Substitutions in a helical minibinder against FlgB

The site on the flagellar basal body rod protein FlgB, from Oxalobacteraceae, mixes exposed aromatic and aliphatic side chains with charged and polar ones. A binder has to cover the greasy surface without burying its polar neighbours unpaired. Here a 66-residue minibinder approaches it with its first and third helices. All structures, and all verdicts on whether binding strengthens, weakens or holds, are computed rather than measured.

Target sequence: MFDLFSGQAKPRFHERALGLRAYRQELLASNIANADTPGYKAVDIDINGAIKNGANVDSGVELKYEVQSQGNIDGNTVDMDIARQKFAENALLYEFEVDRVKGFYKSMDDLLKNTPTR

Starting binder: SPALRELGRISDRIHDLSQAAGSPGARAEKERIRAELRDIQRRHAGDPRIVIIASSLLSLLEALMR

Here is the predicted structure of the unmutated complex.
């Protein structure tokens, strides 16, 4: 009984994580695109907290704004090296989650092909 | 990739652990997962992709078991 729910929970978990990674990638891309925009605040999410809490992009995810570069006279808080690093790392984790989701569907496909007609 | 499949199985175990965090043995399982992730990082120190993924899973593991 719980095995059935556990089997369904793993694809949903990785699919949620995939969606959160995609959403985060948009935010990180915005940081890079706005590295020279006066007043722009670098934005992120607590990706681990969002995954832990079972958050979906549709239900809303709390945005976190960077304000530590308050000495910058134009008010922009983007550190381009950090923004690029976060973007690249998140892309790797996105591809990891894609592979997890693909692996599940591959296993389901193999099971269906090997199931006796009886 | 064998390393990516190993990380995938560990990711599934982290999810299972999050569903059973208060159960007997949860702390021991957390310690086993941490050790396995550190071992993967050592064995694959020359592959930054594997090291980064393992580091991300370690961060998730610690967040789940505050």
């Amino acid at each position: 009984m719980f095995d059935l729910f556990s089997g369904q929970a793993k694809p949903r978990f990785h699919e949620r994580a995939l969606g959160l990674r995609a959403y985060r990638q948009e935010l990180l891309a915005s940081n890079i695109a706005n590295a020279d925009t006066p007043g722009y605040k670098a934005v992120d999410i607590d990706i681990n907290g969002a995954i832990k809490n079972g958050a979906n992009v549709d239900s809303g995810v709390e945005l976190k704004y960077e304000v530590q570069s308050q000495g910058n006279i134009d008010g922009n808080t983007v550190d381009m090296d950090i923004a690029r690093q976060k973007f690249a790392e998140n892309a790797l984790l996105y591809e990891f989650e894609v592979d997890r989701v693909k692996g599940f569907y591959k296993s389901m496909d193999d099971l269906l092909k090997n199931t006796p007609t009886r | 990739s064998p390393a990516l499949r190993e990380l995938g199985r560990i990711s599934d175990r982290i999810h299972d652990l999050s569903q059973a965090a208060g159960s007997p043995g949860a702390r021991a399982e957390k310690e086993r997962i941490r050790a396995e992730l550190r071992d993967i990082q050592r064995r694959h120190a020359g592959d930054p992709r594997i090291v980064i993924i393992a580091s991300s899973l370690l961060s998730l593991l610690e967040a789940l078991m505050r």

Substitutions always refer to the binder, and the starting binder serves as the first lead.

Candidate 1 is p.Leu7Arg + p.Ala63Asn. Leu7, in helix 1, rests on the target's Phe96, and Ala63, in helix 3, makes a backbone hydrogen bond to its Lys52. Incorporating the pair is predicted to reduce affinity sharply, and both are dropped. No reliable pose emerges, so the new contacts are unknown. A charge replacing leucine beside an aromatic ring is a plausible but unproven cause.

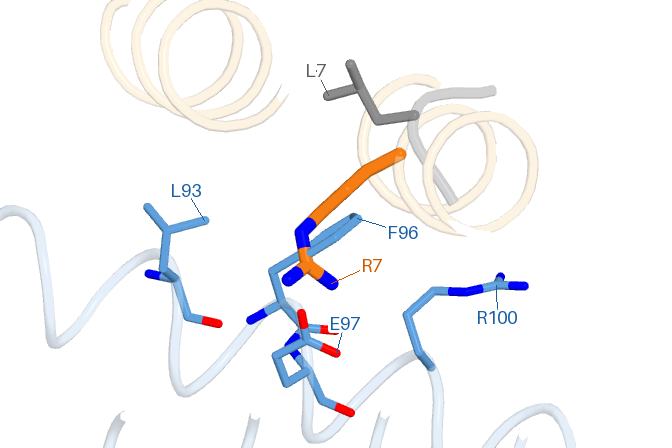
p.Leu7Arg laid onto the earlier pose, with the old side chain gray, the new one orange and the target's Leu93, Phe96, Glu97 and Arg100 blue. Dashes in these pictures mark polar contacts in a single prediction; the text follows the consensus of the predictions, so the two can differ.

Candidate 2 is p.Gln41Arg. Gln41, in helix 2, has no lasting contact with the target. For this variant, predicted affinity stays level, and the current lead stands. The arginine finds no partner either, which probably explains the indifference.

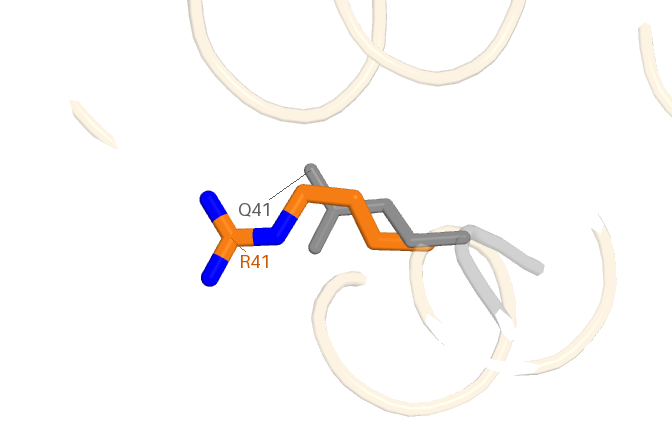
p.Gln41Arg, with no target residue near enough to draw.

Candidate 3 is p.His15Tyr + p.Ile52Val. His15, in helix 1, lies against the target's Phe13, and Ile52, in helix 3, against its Glu89 and Leu92. With both, the binder appears in the model to bind more tightly and becomes the current lead. Tyr15 extends across the target's Ala9, Lys10 and Phe13, while the smaller Val52 keeps isoleucine's partners. The broader ring may help, but the two contributions are not separated.

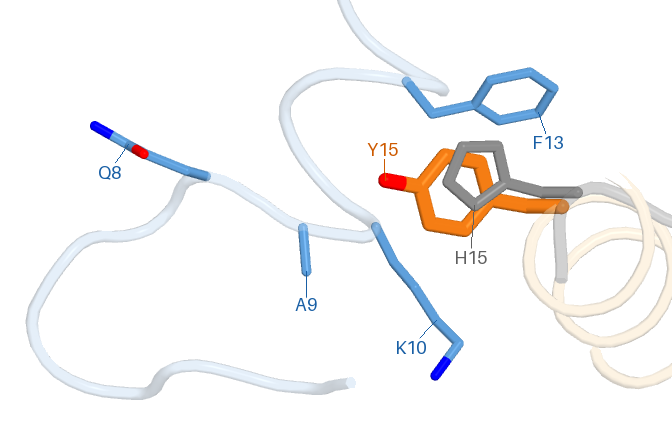
p.His15Tyr beside the target's Gln8, Ala9, Lys10 and Phe13.

Candidate 4 is p.Ala63Glu. In the current lead, Ala63 only grazes the target's Asn48 and Lys52. Incorporating glutamate is predicted to boost affinity, and it is carried forward. Glu63 lies along the target's Asn48, Gly49 and Lys52, making both a backbone hydrogen bond and a salt bridge with the lysine. Its length presumably reaches surface that a methyl group cannot, and its charge suits the neighbour.

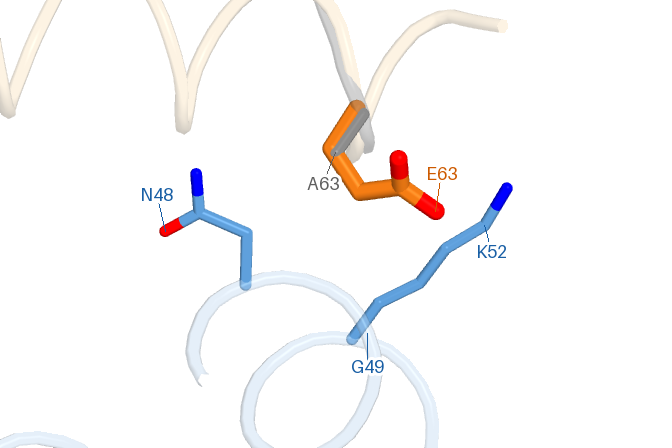
p.Ala63Glu beside the target's Asn48, Gly49 and Lys52.

Candidate 5 is p.Arg49Phe + p.Leu57Trp, both in helix 3. Arg49 leans on the target's Leu92, and Leu57 on its Phe96. For this variant, predicted affinity falls far below that of the current lead, and it is discarded. Both rings keep those partners, but the binder's Leu7 loses Phe96, and its Glu63 gives up the salt bridge and nears the target's like-charged Asp46. The bulky tryptophan may crowd Leu7 away.

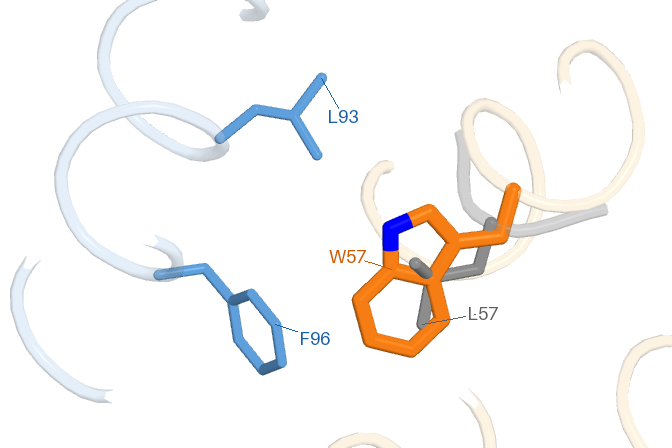
p.Leu57Trp beside the target's Leu93 and Phe96.

Candidate 6 is p.Tyr15His + p.Arg49Glu. Tyr15 covers the target's Ala9, Lys10 and Phe13, and Arg49 touches its Leu92. With these substitutions, the binder appears in the model to bind about as tightly, so neither is adopted. His15 retains Lys10 and Phe13, Glu49 still meets Leu92, and the Glu63 salt bridge disappears. Unless the effects cancel, neither that bridge nor tyrosine itself is essential, which leaves the source of the gain in candidate 3 uncertain.

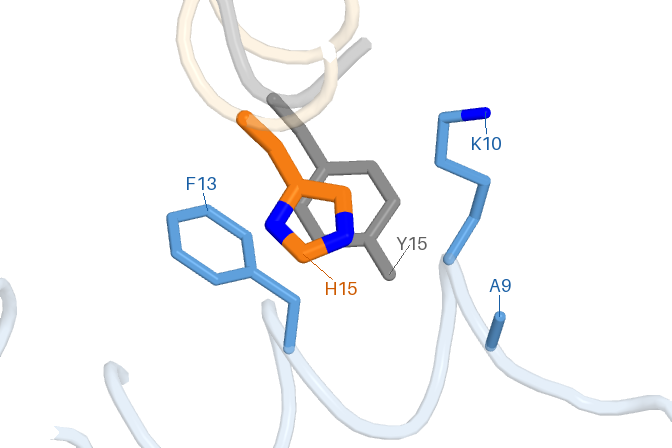
p.Tyr15His beside the target's Ala9, Lys10 and Phe13.

Candidate 7 is p.Ala20Arg + p.Leu60Tyr. Ala20, in helix 1, makes no regular target contact, while Leu60, in helix 3, sits on the target's Asn48 and Ile51. Incorporating the pair is not expected to alter affinity appreciably, and the current lead stays. Arg20 remains unengaged, and Tyr60 adds the target's Phe13 and Lys52 to leucine's partners. Losses may offset this, since the binder's Asp12 stops hydrogen bonding to the target's His14 and Glu63 loses its salt bridge.

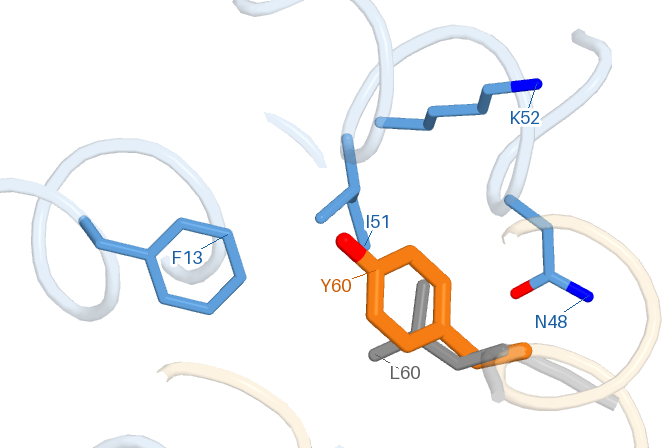
p.Leu60Tyr beside the target's Phe13, Asn48, Ile51 and Lys52.

Candidate 8 is p.Arg49Lys. Arg49 rests against the target's Leu92. For the lysine variant, computed affinity stays level, and arginine is kept. Lysine makes the same contact, as glutamate did, suggesting that the hydrocarbon stem matters more here than the charge.

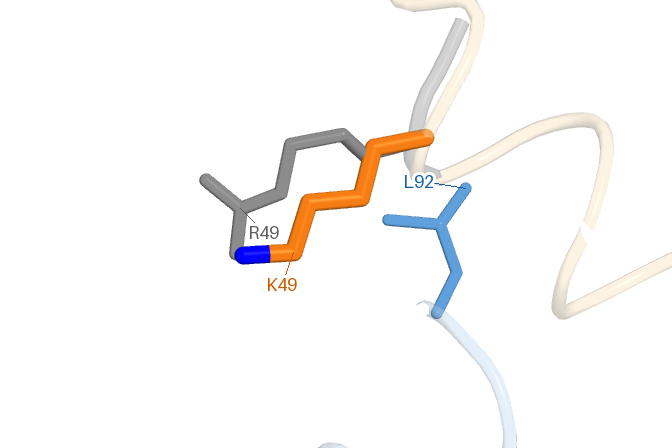
p.Arg49Lys beside the target's Leu92.

Candidate 9 is p.Leu60Pro + p.Leu64Val, late in helix 3. Leu60 covers the target's Asn48 and Ile51, and Leu64 its Lys52. With this pair, the binder appears in the model to bind much less tightly, and both leucines stay. Neither new residue holds a contact. The binder's Ser56 also loses its hydrogen bond to the target's Arg21, and Glu63 leaves Asn48 and Gly49. Proline lacks a backbone amide hydrogen and valine favors helices less than leucine, so this stretch probably distorts.

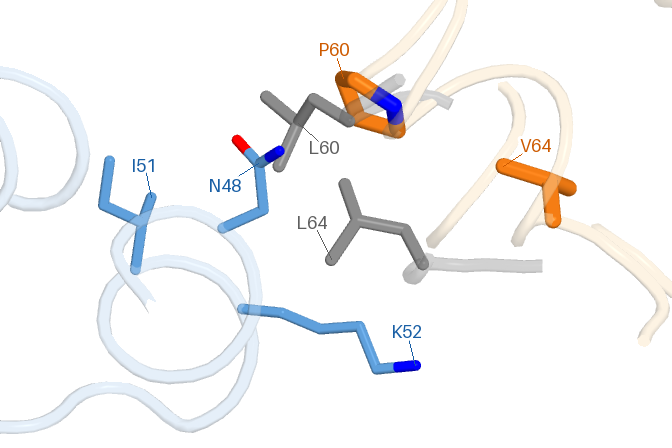
p.Leu60Pro + p.Leu64Val beside the target's Asn48, Ile51 and Lys52.

Candidate 10 is p.Pro2Ala. Pro2, at the start of helix 1, has no persistent partner on the target. Incorporating alanine is predicted to leave affinity about unchanged, and it is not retained. Ala2 is equally uninvolved, as fits a position outside the interface.

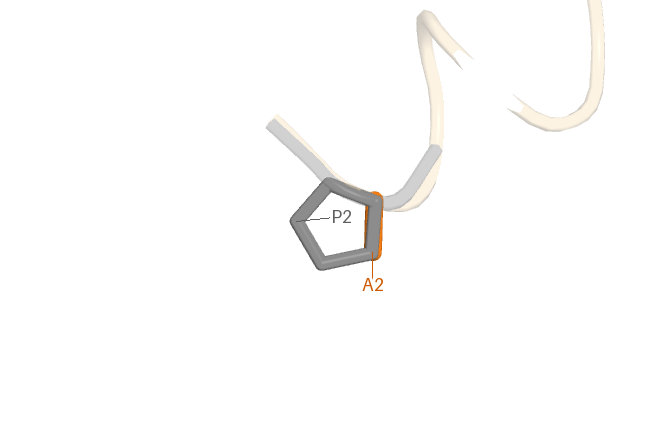
p.Pro2Ala, with no target residue close enough to show.

Candidate 11 is p.Gly8Pro + p.Arg49Pro. Gly8, in helix 1, brushes the target's Phe96 and Arg100, and Arg49 contacts its Leu92. For this variant, predicted affinity stays roughly level, leaving the current lead in place. Pro8 settles on Phe96 and Arg100, and Pro49 keeps Leu92. The new packing may balance the loss of the Asp12 hydrogen bond, the Glu63 salt bridge and the contact of the binder's Ile53 with the target's Leu93. The contacts do not explain why the helices tolerate these prolines.

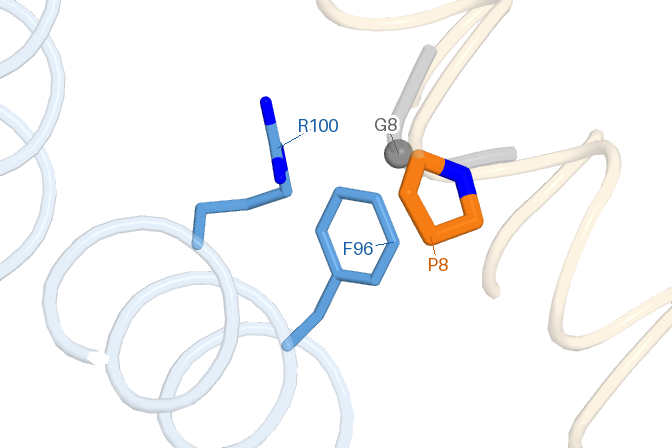
p.Gly8Pro beside the target's Phe96 and Arg100.

Candidate 12 is p.Val52Ala + p.Ile53Leu, in helix 3. Val52 meets the target's Glu89 and Leu92, and Ile53 its Leu93 and Phe96. With both, the binder appears in the model to bind far less tightly, and the pair is set aside. Ala52 hardly reaches Leu92, Leu53 spreads over Leu92, Leu93 and Phe96, and Ser56 loses its bond to the target's Arg21. Removing beta-branched side chains may spoil the fit, though either substitution could be responsible.

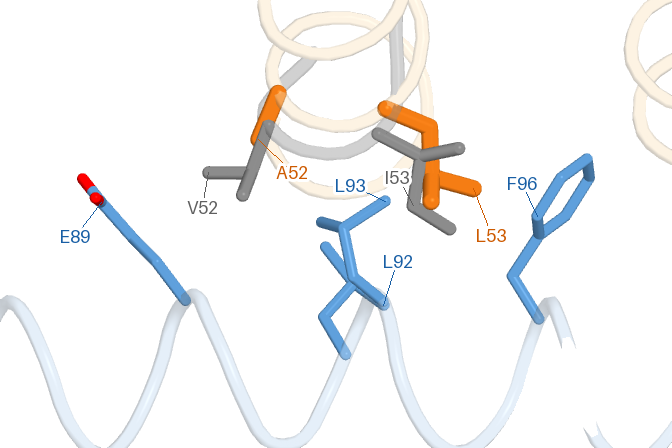
p.Val52Ala + p.Ile53Leu beside the target's Glu89, Leu92, Leu93 and Phe96.

Candidate 13 is p.Tyr15Trp + p.Glu63Tyr. Tyr15 spans the target's Ala9, Lys10 and Phe13, while Glu63 lies along its Asn48, Gly49 and Lys52. Incorporating these rings is predicted to reduce affinity, so neither is kept. Trp15 touches only Phe13. Tyr63 preserves the packing and hydrogen bonds to the target's Asp46, but lacks both polar links to Lys52. Poorer coverage at 15 or those missing links could account for the decline.

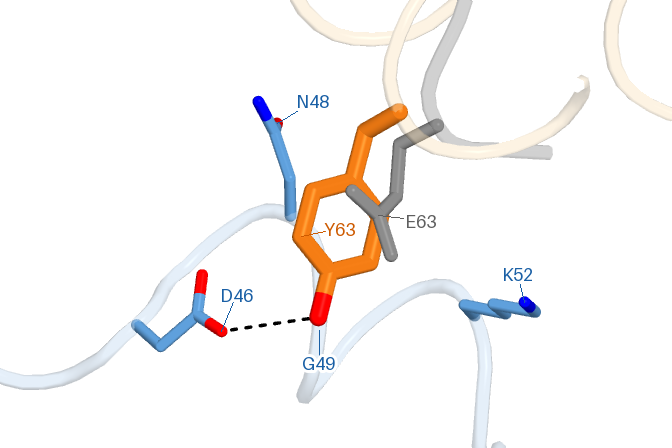
p.Glu63Tyr beside the target's Asp46, Asn48, Gly49 and Lys52.

Candidate 14 is p.Ser59Asp + p.Leu60Ser, in helix 3. Ser59 skims the target's Asn48, and Leu60 covers its Asn48 and Ile51. For this variant, predicted affinity falls, and the current lead remains. Asp59 stays marginal, Ser60 hydrogen bonds to Asn48 but abandons Ile51, and Glu63 loses Gly49 and its salt bridge. A small polar group probably cannot replace the cover that leucine or tyrosine provides.

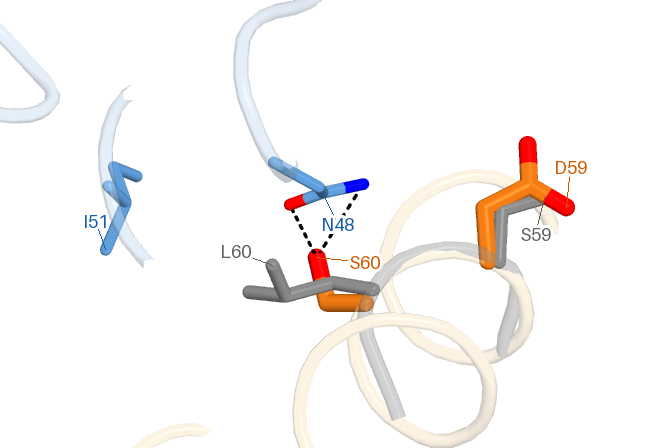
p.Ser59Asp + p.Leu60Ser beside the target's Asn48 and Ile51.

Candidate 15 is p.Ile40Val + p.Glu63Ala. Ile40, in helix 2, has no stable target contact, whereas Glu63 engages the target's Asn48, Gly49 and Lys52. With this pair, the binder appears in the model to bind less tightly, and both are declined. Val40 stays out of contact, and Ala63 again only grazes Asn48 and Lys52. This mirrors candidate 4 and points to the loss of glutamate.

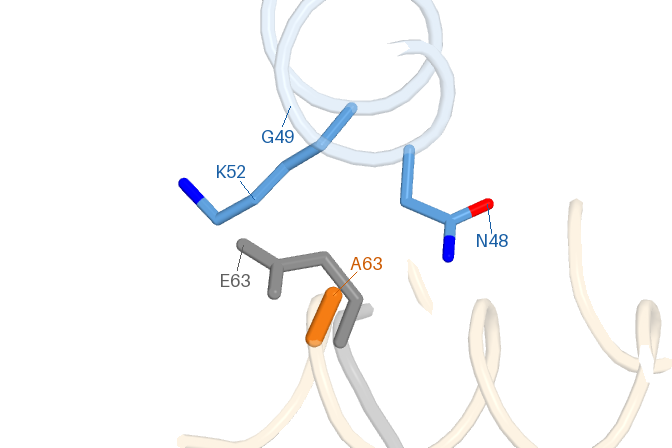
p.Glu63Ala beside the target's Asn48, Gly49 and Lys52.

Candidate 16 is p.Ile10Leu + p.Ser11Tyr, in helix 1. Ile10 has no consistent target partner, and Ser11 touches the target's Phe96. Incorporating both is predicted to boost affinity, making this the current lead. Leu10 remains unengaged, while Tyr11 nestles among the target's Phe13, His14, Phe96, Glu97 and Arg100 and hydrogen bonds to Glu97. A ring with a polar tip seems suited to this mixed pocket. The gain comes despite losing the Asp12 bond to His14 and the Glu63 salt bridge, and the binder's Arg66 adds a backbone hydrogen bond to the target's Lys52.

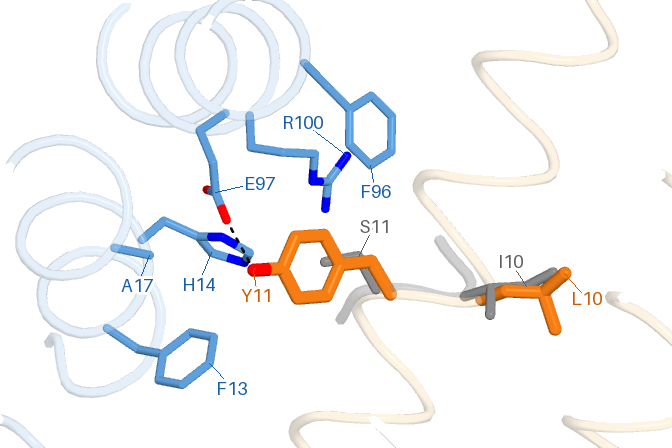
p.Ile10Leu + p.Ser11Tyr beside the target's Phe13, His14, Ala17, Phe96, Glu97 and Arg100.

Candidate 17 is p.Tyr11Ala. Tyr11 occupies the pocket running from the target's Phe13 and His14 to its Phe96, Glu97 and Arg100. For the alanine variant, computed affinity falls, and tyrosine is retained. Ala11 reaches only Phe96, and Arg66 loses its backbone bond, though Asp12 regains His14. Since Leu10 is still present, this supports tyrosine as the source of the preceding gain.

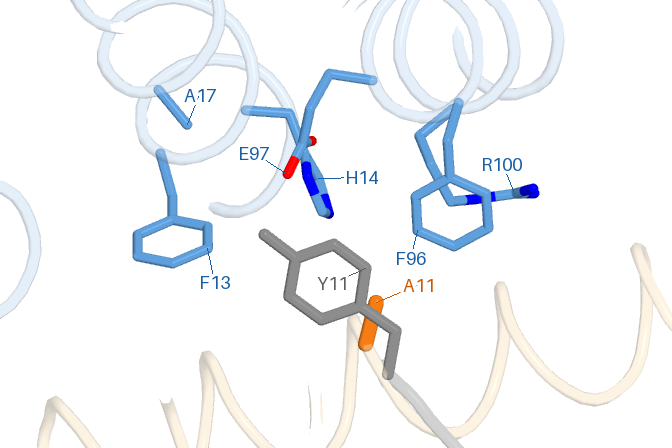
p.Tyr11Ala beside the target's Phe13, His14, Ala17, Phe96, Glu97 and Arg100.

Candidate 18 is p.Ser59Tyr + p.Leu64Tyr. Ser59 scarcely contacts the target's Asn48, and Leu64 rests on its Lys52. With these tyrosines, the binder appears in the model to bind much less tightly, and neither is adopted. The rings gain no new partners, Glu63 moves near the target's Asp46, and Arg66 loses its backbone bond. Bulk may unsettle the helix end, but these shifts do not fully explain so large a drop.

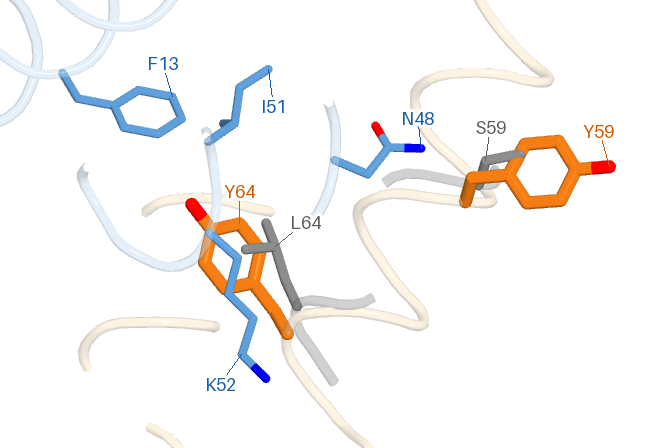
p.Ser59Tyr + p.Leu64Tyr beside the target's Phe13, Asn48, Ile51 and Lys52.

The best design is candidate 16, carrying p.Ile10Leu + p.Ser11Tyr + p.His15Tyr + p.Ile52Val + p.Ala63Glu. It has a confidently modelled interface and is predicted to bind far better than the start.

Final binder: SPALRELGRLYDRIYDLSQAAGSPGARAEKERIRAELRDIQRRHAGDPRIVVIASSLLSLLEELMR

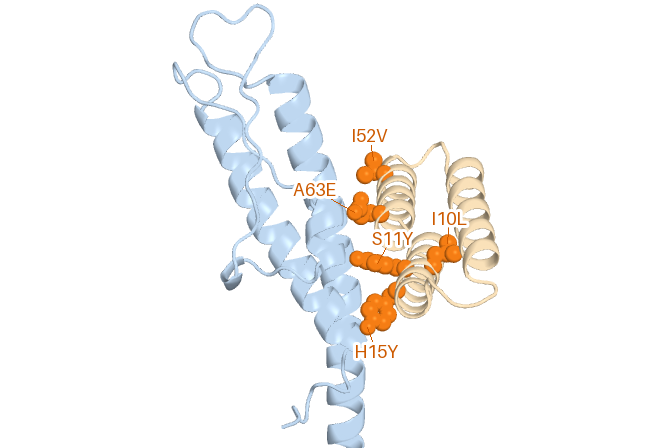
The final complex, with the target pale blue, the binder pale orange and side chains that differ from the start as orange spheres.

The predictions favor a binder that surrounds the target's Phe96 with aliphatic side chains, here Leu4, Leu7, Ile53 and Leu57, and places tyrosine at 11 to fill the adjoining pocket and bond to Glu97. They favor tyrosine or histidine at 15 against the target's Phe13, a branched residue at 52 against Leu92, and leucine or tyrosine at 60 over Ile51. Glutamate at 63 is favored beside the target's Lys52, probably for its reach as well, since the final design lacks that salt bridge. The binder's Asp12, Asp16 and Ser56 supply polar partners for the target's Arg100, Lys10 and Arg21, respectively.

Position 49 accepts varied side chains, and the substitutions at 2 and 41 make little predicted difference. The predictions argue against shrinking 11 or 63 to alanine. More tentatively, because these were tested only in pairs, they disfavor charge at 7, tryptophan at 15 or 57, alanine at 52 with leucine at 53, proline or serine at 60, and tyrosines at 59 and 64.